The starting design is a nanobody that lays its CDR3 loop alongside a strand of its target, an oxidoreductase from Pseudomonadota. Every structure and outcome here is computed, and none has been checked by experiment.

The target: MKIIAASAAPASAETENTLQIANDADLAALAASGALQGVQRIELQFPKFTDGRAYSQALLLRRRYQFAGDIRATGDVLIDQLVHMHRSGFSSAVLAEGVDPTAAERQFARFQGFYQGDVLEPRPHFAREAA

The starting nanobody: QVKLQESGGGLVQPGESLTLSCAVSVRFFSDYEVGWYRQAPGKQREMVASIDGGGDDIYLDSVKGRFTVSRDNTKNTVKLQMNSLKPEDTAIYYCNAKMFYIGVKLSYWGQGTQVTVSS

A model of the two together, with the target as the first chain:
Amino acid sequence: MKIIAASAAPASAETENTLQIANDADLAALAASGALQGVQRIELQFPKFTDGRAYSQALLLRRRYQFAGDIRATGDVLIDQLVHMHRSGFSSAVLAEGVDPTAAERQFARFQGFYQGDVLEPRPHFAREAA
Amino acid sequence: QVKLQESGGGLVQPGESLTLSCAVSVRFFSDYEVGWYRQAPGKQREMVASIDGGGDDIYLDSVKGRFTVSRDNTKNTVKLQMNSLKPEDTAIYYCNAKMFYIGVKLSYWGQGTQVTVSS
């Protein structure tokens, strides 16, 4: 998952086919209208870090609508959410203002490795080490 | 399927005219604001002209009086008439279609057409 500093976000937006939607948007209506076709990036909004609706939107976009492009988290995006965002189908995140992108990348990499098994050892790393 | 196709670019001399055309394959074309943007080498893409579904148009100050944007909602096309072309108008011209719903913003781009005004 690509992690983007708040200061870097404006530079990437103006040359790609984009769809920005609120976390209460009607995905079924958007899909039925053909609005998802040809879109390179869908931006989903977290008005507060505790709002879970954008996770469900990302899952629907990947599973029901087979959207293969970039799904980007925006708004109140904090370090602790990044693993859940990745598991929900997000492929990039713009951090909230003041969040250190280097710290975010280290934390995400550590948690992702902690919960993953490998091909030869299907148990998660923490299960192997605790034994 | 959303598709924007520009045409009408070319090489011209200063003072000549060109007409650019953008075919916009969208549902509900009249709900889209369609704009022309240009990008010269080494510069950022800038809005040149736009026209909303109701026909209200906006222009970059440096092209006012020389360029005219128009739309045909029956053919799903937008045209840019460029008169009195100058070397500084040399750029790739892109068509952009935007639609705004409550809580939704769509933005689609064409591939661009080259306009070159010889010095």

Numbering runs sequentially along each chain rather than by an antibody scheme. The binder's G103, K105 and S107 form backbone-to-backbone hydrogen bonds with target A22, Q20 and T18, like neighbouring strands in a sheet. Between them, V104 rests against target I21 and L30, and L106 against L19 and A35. The binder's Y108 touches target N17 and hydrogen-bonds to the backbone of A35, while framework residues R45 and W109 meet the target loop spanning E14 to N17. Each mutant is built on the best design so far, which we'll call the baseline.

Does R27T with Y108N outperform the baseline? No, it is predicted to underperform. R27, in CDR1, only grazes target S33, whereas Y108 engages N17 and A35. The mutant has no reliable placement, and the lost tyrosine ring seems the likelier cause.

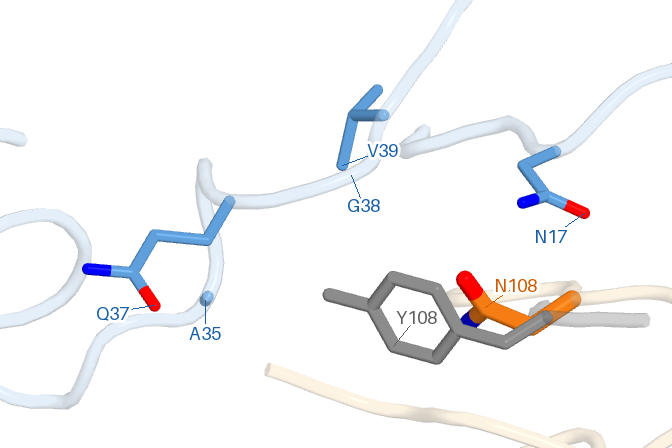
Y108N beside target N17 and A35, with the old side chain gray, the new one orange and target residues blue. These views use one predicted model apiece and draw its polar contacts as dashes; the text follows the consensus of the predictions, so the two can differ.

After K105N, L106V and Y108S, does the nanobody bind more or less tightly? Less tightly, the prediction says. All three swaps shorten side chains that lie against the target, at Q20, L19, A35 and N17. No clear binding arrangement emerges, so the blame cannot be divided.

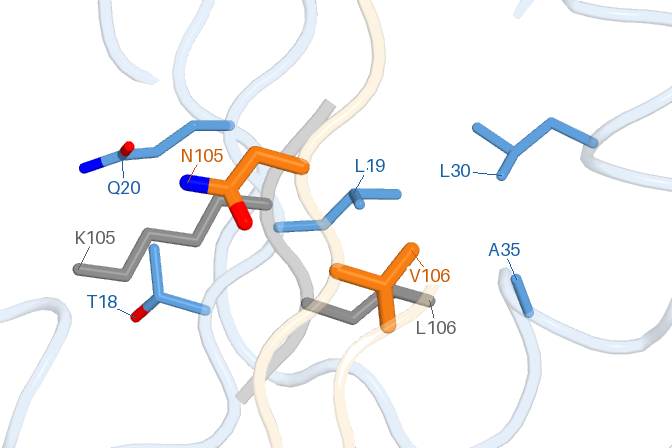
K105N and L106V near target L19, Q20 and A35.

What do R27K, L106Y and Y108R do to binding? Predicted binding is about the same, so the baseline stays. K27 has no lasting contact, and Y106 covers target L19 and A35 as leucine did. R108 keeps target N17, reaches G38 and hydrogen-bonds to the backbone of Q37 instead of A35. The binder's Q1 also meets Q37, but these added contacts bring no evident gain.

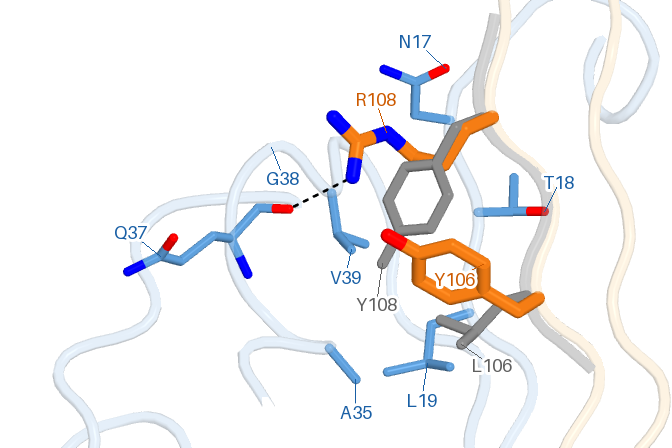
Y108R and L106Y among target N17, L19, A35, Q37 and G38.

Would you regret ordering V104I with S107A? Probably, as predicted binding gets worse. Isoleucine adds bulk against target I21 and L30, while alanine could in principle keep the backbone bond to T18. Crowding at 104 is plausible, though the mutant's position is too uncertain to tell.

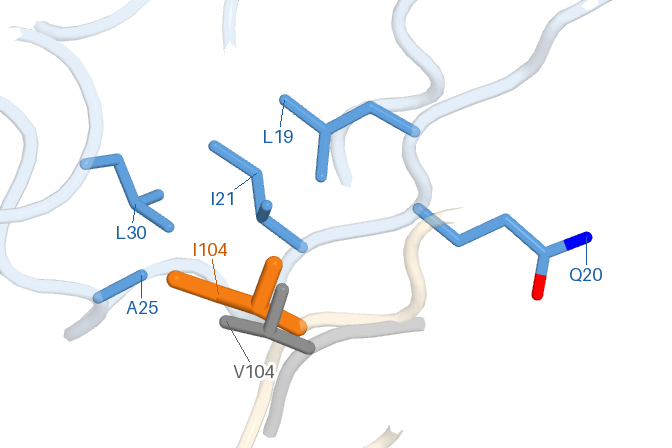
V104I laid onto the baseline's pose, near target I21 and L30.

Is it fair to say that G103A, L106T and S107T beat the baseline? No, modelled binding is weaker. The swaps restrict the backbone opposite target A22 and put branched, polar threonines by L19 and T18. Without a dependable model of the complex, none can be singled out.

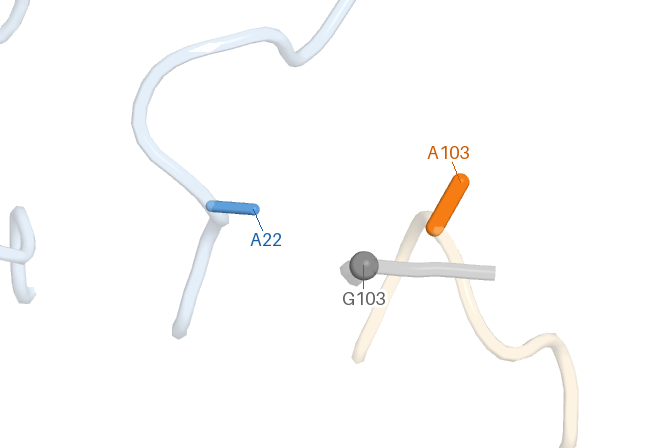
G103A overlaid on the baseline's pose beside target A22.

With G103E, K105G and Y108D, is the grip tighter or looser? Looser, by prediction, and the binder finds no definite seat. Glycine may slacken the strand opposite target Q20, and aspartate replaces the ring against N17 with a charge that is costly to bury.

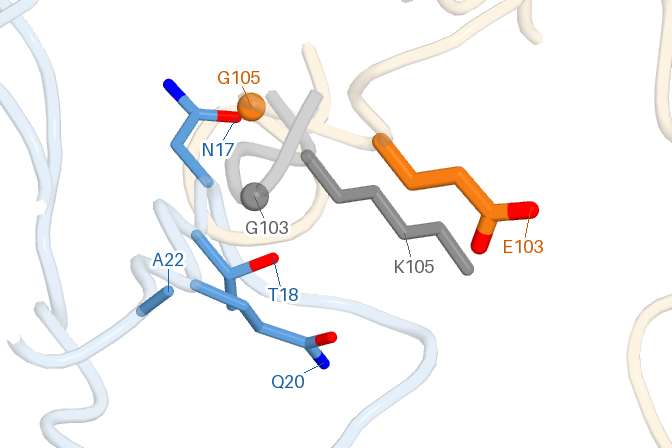
G103E and K105G laid onto the baseline's pose, near target Q20 and A22.

How does binding respond to G103V, V104Y and S107E? It is predicted to fall. Each side chain grows along the stretch facing target T18 to A22. The fit is unresolved, but tyrosine may be too large for valine's place against target I21 and L30.

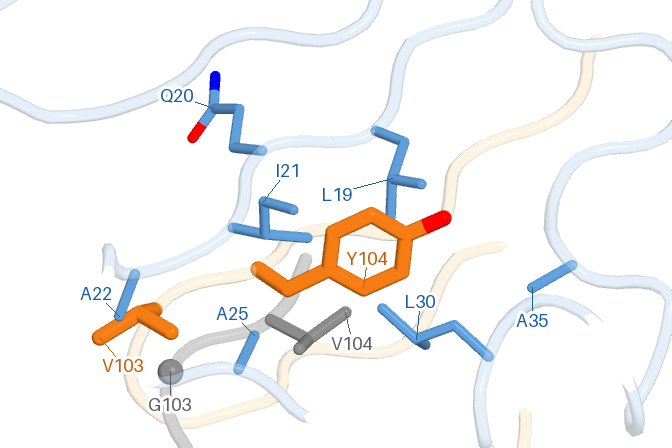
V104Y and G103V overlaid on the baseline's pose, by target I21, A22 and L30.

Is L106A an order you'd regret? No, predicted binding improves greatly, and this becomes the baseline. Leucine lay against target L19 and A35, while alanine only brushes T18 and L19. The binder's Q1 also picks up target Q37. These contacts hardly explain so large a gain, though a smaller side chain may let the strands settle together more easily.

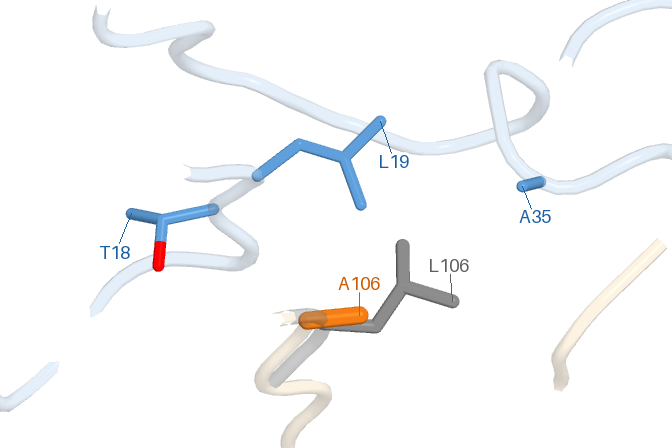
L106A beside target T18, L19 and A35.

Do G103N, K105Y and Y108K improve on this new baseline? No, they are predicted to do far worse. The residues pairing with target A22 and Q20 both change, and the ring against N17 goes. The mutant cannot be placed with confidence, leaving the cause open.

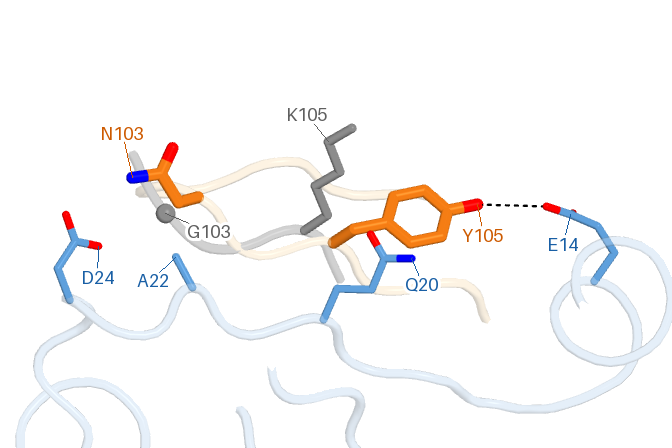
K105Y and G103N near target Q20, A22 and D24.

After G103N, V104N and K105R, is binding stronger or weaker? Far weaker in the model, with no settled arrangement. Arginine preserves the charge beside target Q20, so suspicion falls more on losing glycine opposite A22 and putting a polar amide against the greasy L30.

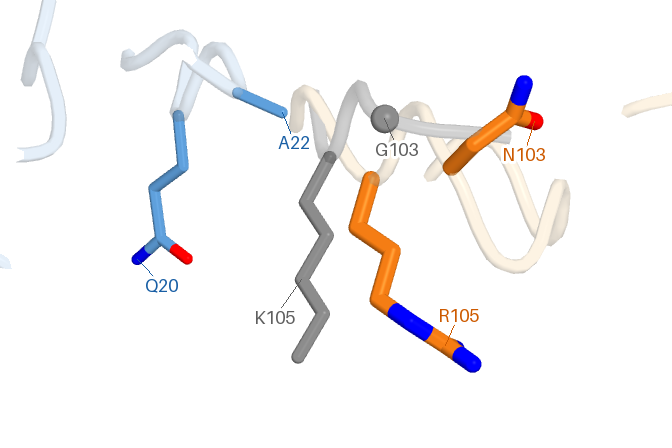
G103N and K105R laid onto the baseline's pose, by target Q20 and A22.

What comes of S107G with Y108R? Predicted binding drops sharply, and the new contacts are uncertain. Glycine may loosen the backbone that pairs with target T18. Arginine was tolerated beside target N17 earlier, but with different neighbours, so it may contribute here too.

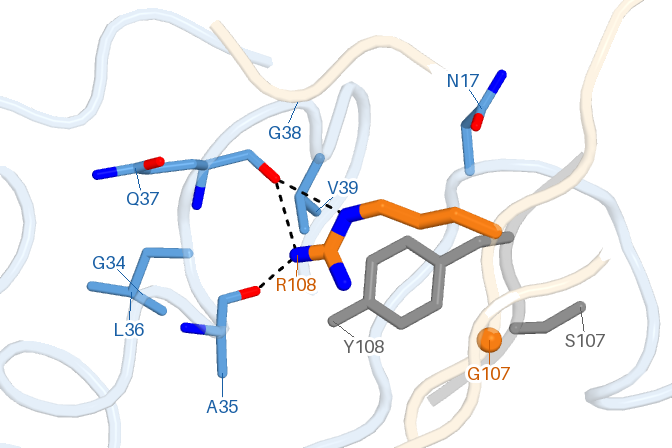
Y108R and S107G with target N17, A35 and Q37.

Would ordering Y101L be cause for regret? Not really, since predicted binding is essentially unchanged, and the baseline keeps its tyrosine. Neither side chain makes a lasting contact with the target in this design, which fits the lack of effect.

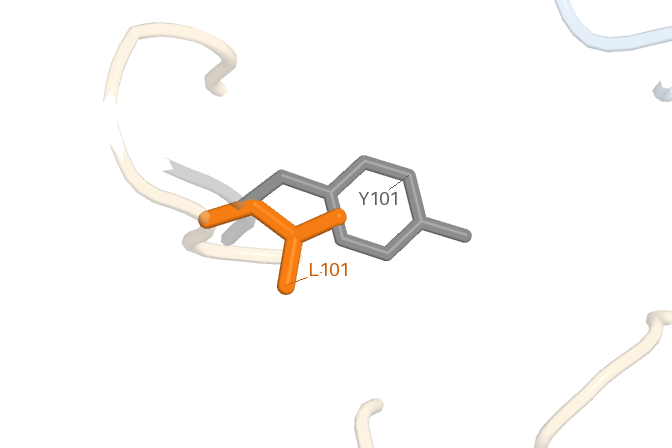
Y101L, with no target residue close enough to draw.

Does V104K with Y108F outdo the baseline? No, computed binding is much poorer. Lysine brings a charge to where valine touched target L30, and phenylalanine lacks the hydroxyl for bonding to the backbone of A35. Either could matter, and no trustworthy pose is available to separate them.

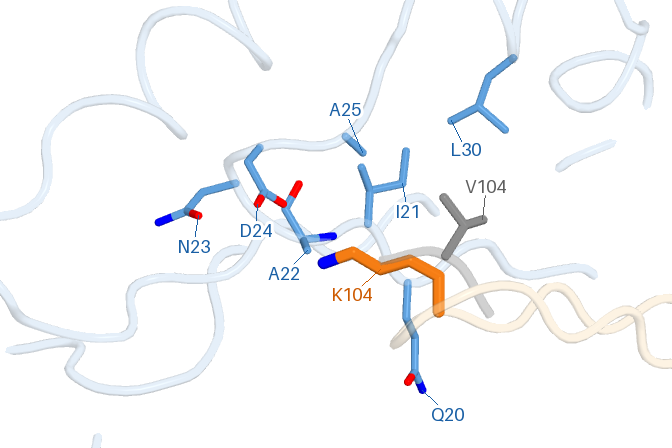
V104K overlaid on the baseline's pose, near target I21, A25 and L30.

Do V104F, K105G and Y108R tighten or loosen the hold? They loosen it greatly, according to the prediction. The contacts with target L30, Q20 and N17 give way to an ill-defined complex. Phenylalanine is hydrophobic like valine, so any harm at 104 would more likely come from its size.

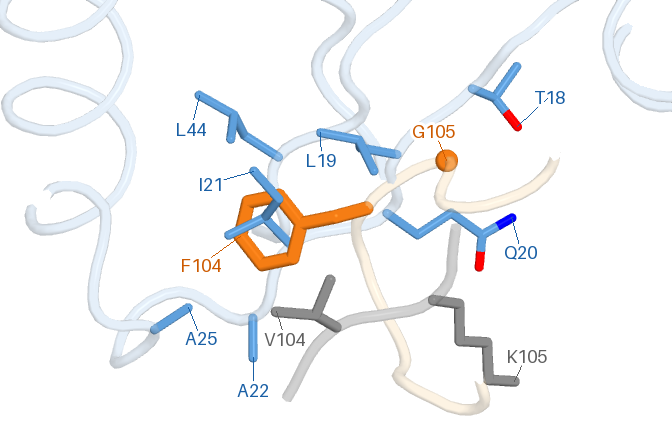
V104F and K105G laid onto the baseline's pose, near target L19, Q20 and I21.

What is the effect of M99L with V104A? Predicted binding improves, and both swaps join the baseline. Position 99 stays clear of the target. In the previous baseline V104 touched only target L30, but A104 nestles against L19, I21 and L30, and the binder's Y101 now lies on target L19, L30 and A35. Some contacts go: Q1 with target Q37, K105's packing against Q20, and Y108's bond to A35. Alanine may make room for Y101, although neither swap is tested alone.

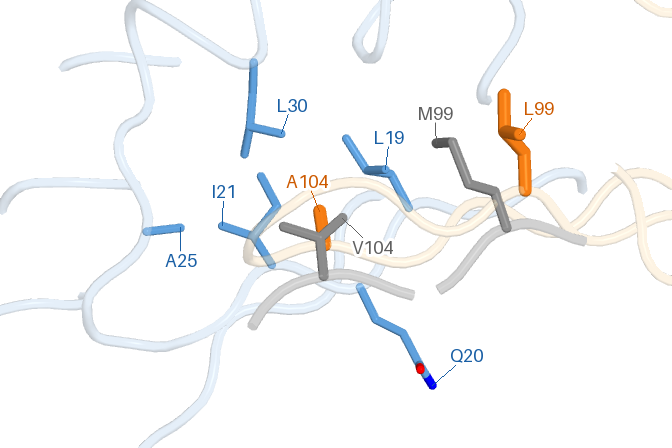
V104A and M99L with target L19, I21 and L30.

Would you be sorry to have ordered Y101F, K105N and S107T? Probably, because modelled binding declines. F101 still covers target L19, L30 and A35, and N105 and T107 keep the backbone bonds to Q20 and T18. The contacts leave this loss unexplained.

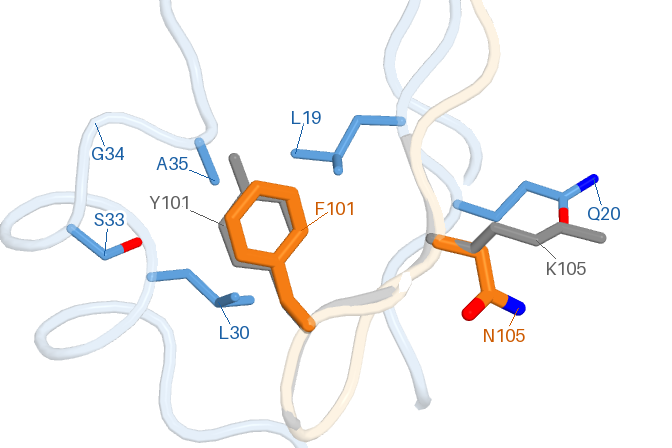
Y101F and K105N near target L19, Q20, L30 and A35.

Can D57M, I58T and S107T be said to outperform the baseline? Yes, predicted binding is better, and all three are carried forward. Positions 57 and 58, in CDR2, have no lasting target contact before or after, and T107 keeps serine's backbone bond to target T18. Threonine's liking for strands might help, but S107T also appears in two losing mutants, so the source of the gain is unclear.

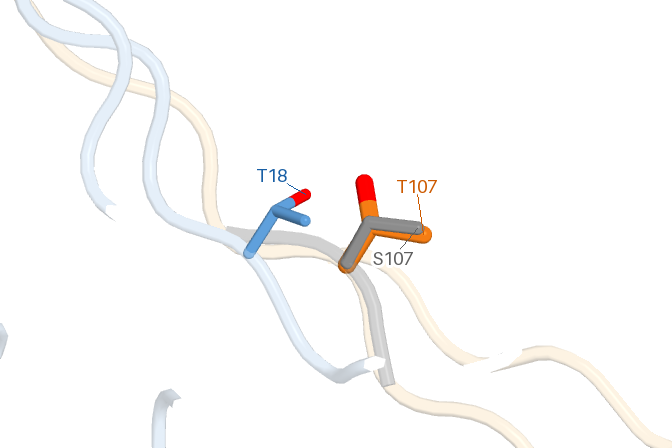
S107T beside target T18.

After Y101W and K105Y, does the nanobody bind more or less strongly? Less strongly, the model suggests. W101 keeps target L19, L30 and A35, and hydrogen-bonds to S33, which tyrosine touches in the current baseline. Y105 retains the bonds to target Q20 and adds packing there. However, A104 loses target L19, hinting that the larger rings disturb the close fit.

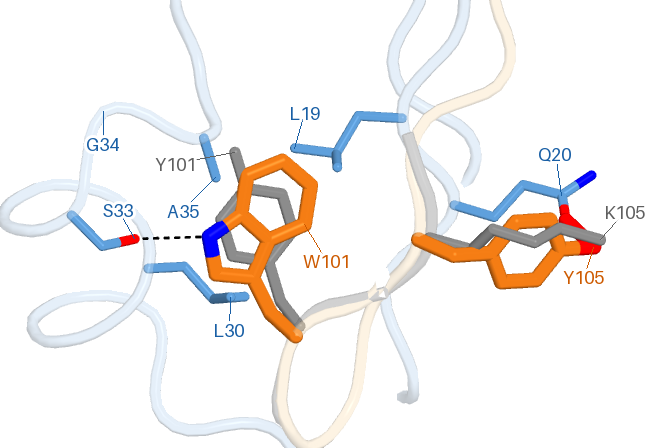
Y101W and K105Y near target L19, Q20, L30 and S33.

The best design overall carries D57M, I58T, M99L, V104A, L106A and S107T. It is predicted to bind far better than the start, with a confidently modelled interface.

Its sequence: QVKLQESGGGLVQPGESLTLSCAVSVRFFSDYEVGWYRQAPGKQREMVASIDGGGDMTYLDSVKGRFTVSRDNTKNTVKLQMNSLKPEDTAIYYCNAKLFYIGAKATYWGQGTQVTVSS

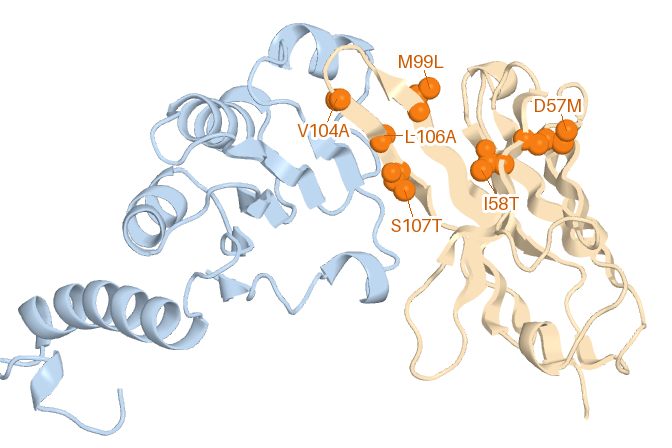
The final complex, with the target pale blue, the binder pale orange and side chains that differ from the start as orange spheres.

For this target, the predictions favor a CDR3 that pairs with the exposed strand, with binder positions 103, 105 and 107 bonding to the backbone of target A22, Q20 and T18. Glycine at 103 and lysine at 105 are the safest choices, since every mutant replacing either does worse, though always alongside other swaps. Serine or threonine serves at 107. Nearby, Y108 and W109 hold target N17, while framework R45, Y94 and W109 cover E14 and T15 between them.

Over the target's hydrophobic patch of L19, I21, L30 and A35, the favored combination is alanine at binder positions 104 and 106 with tyrosine at 101. The evidence is firmest for L106A, the only gain traced to a single swap. The predictions argue, more tentatively, against bulky or polar residues at 104, glycine at 105 or 107, and short polar replacements at 108. Above all, they favor small side chains between the backbone bonds, and give little reason to add bulk for the sake of extra contacts.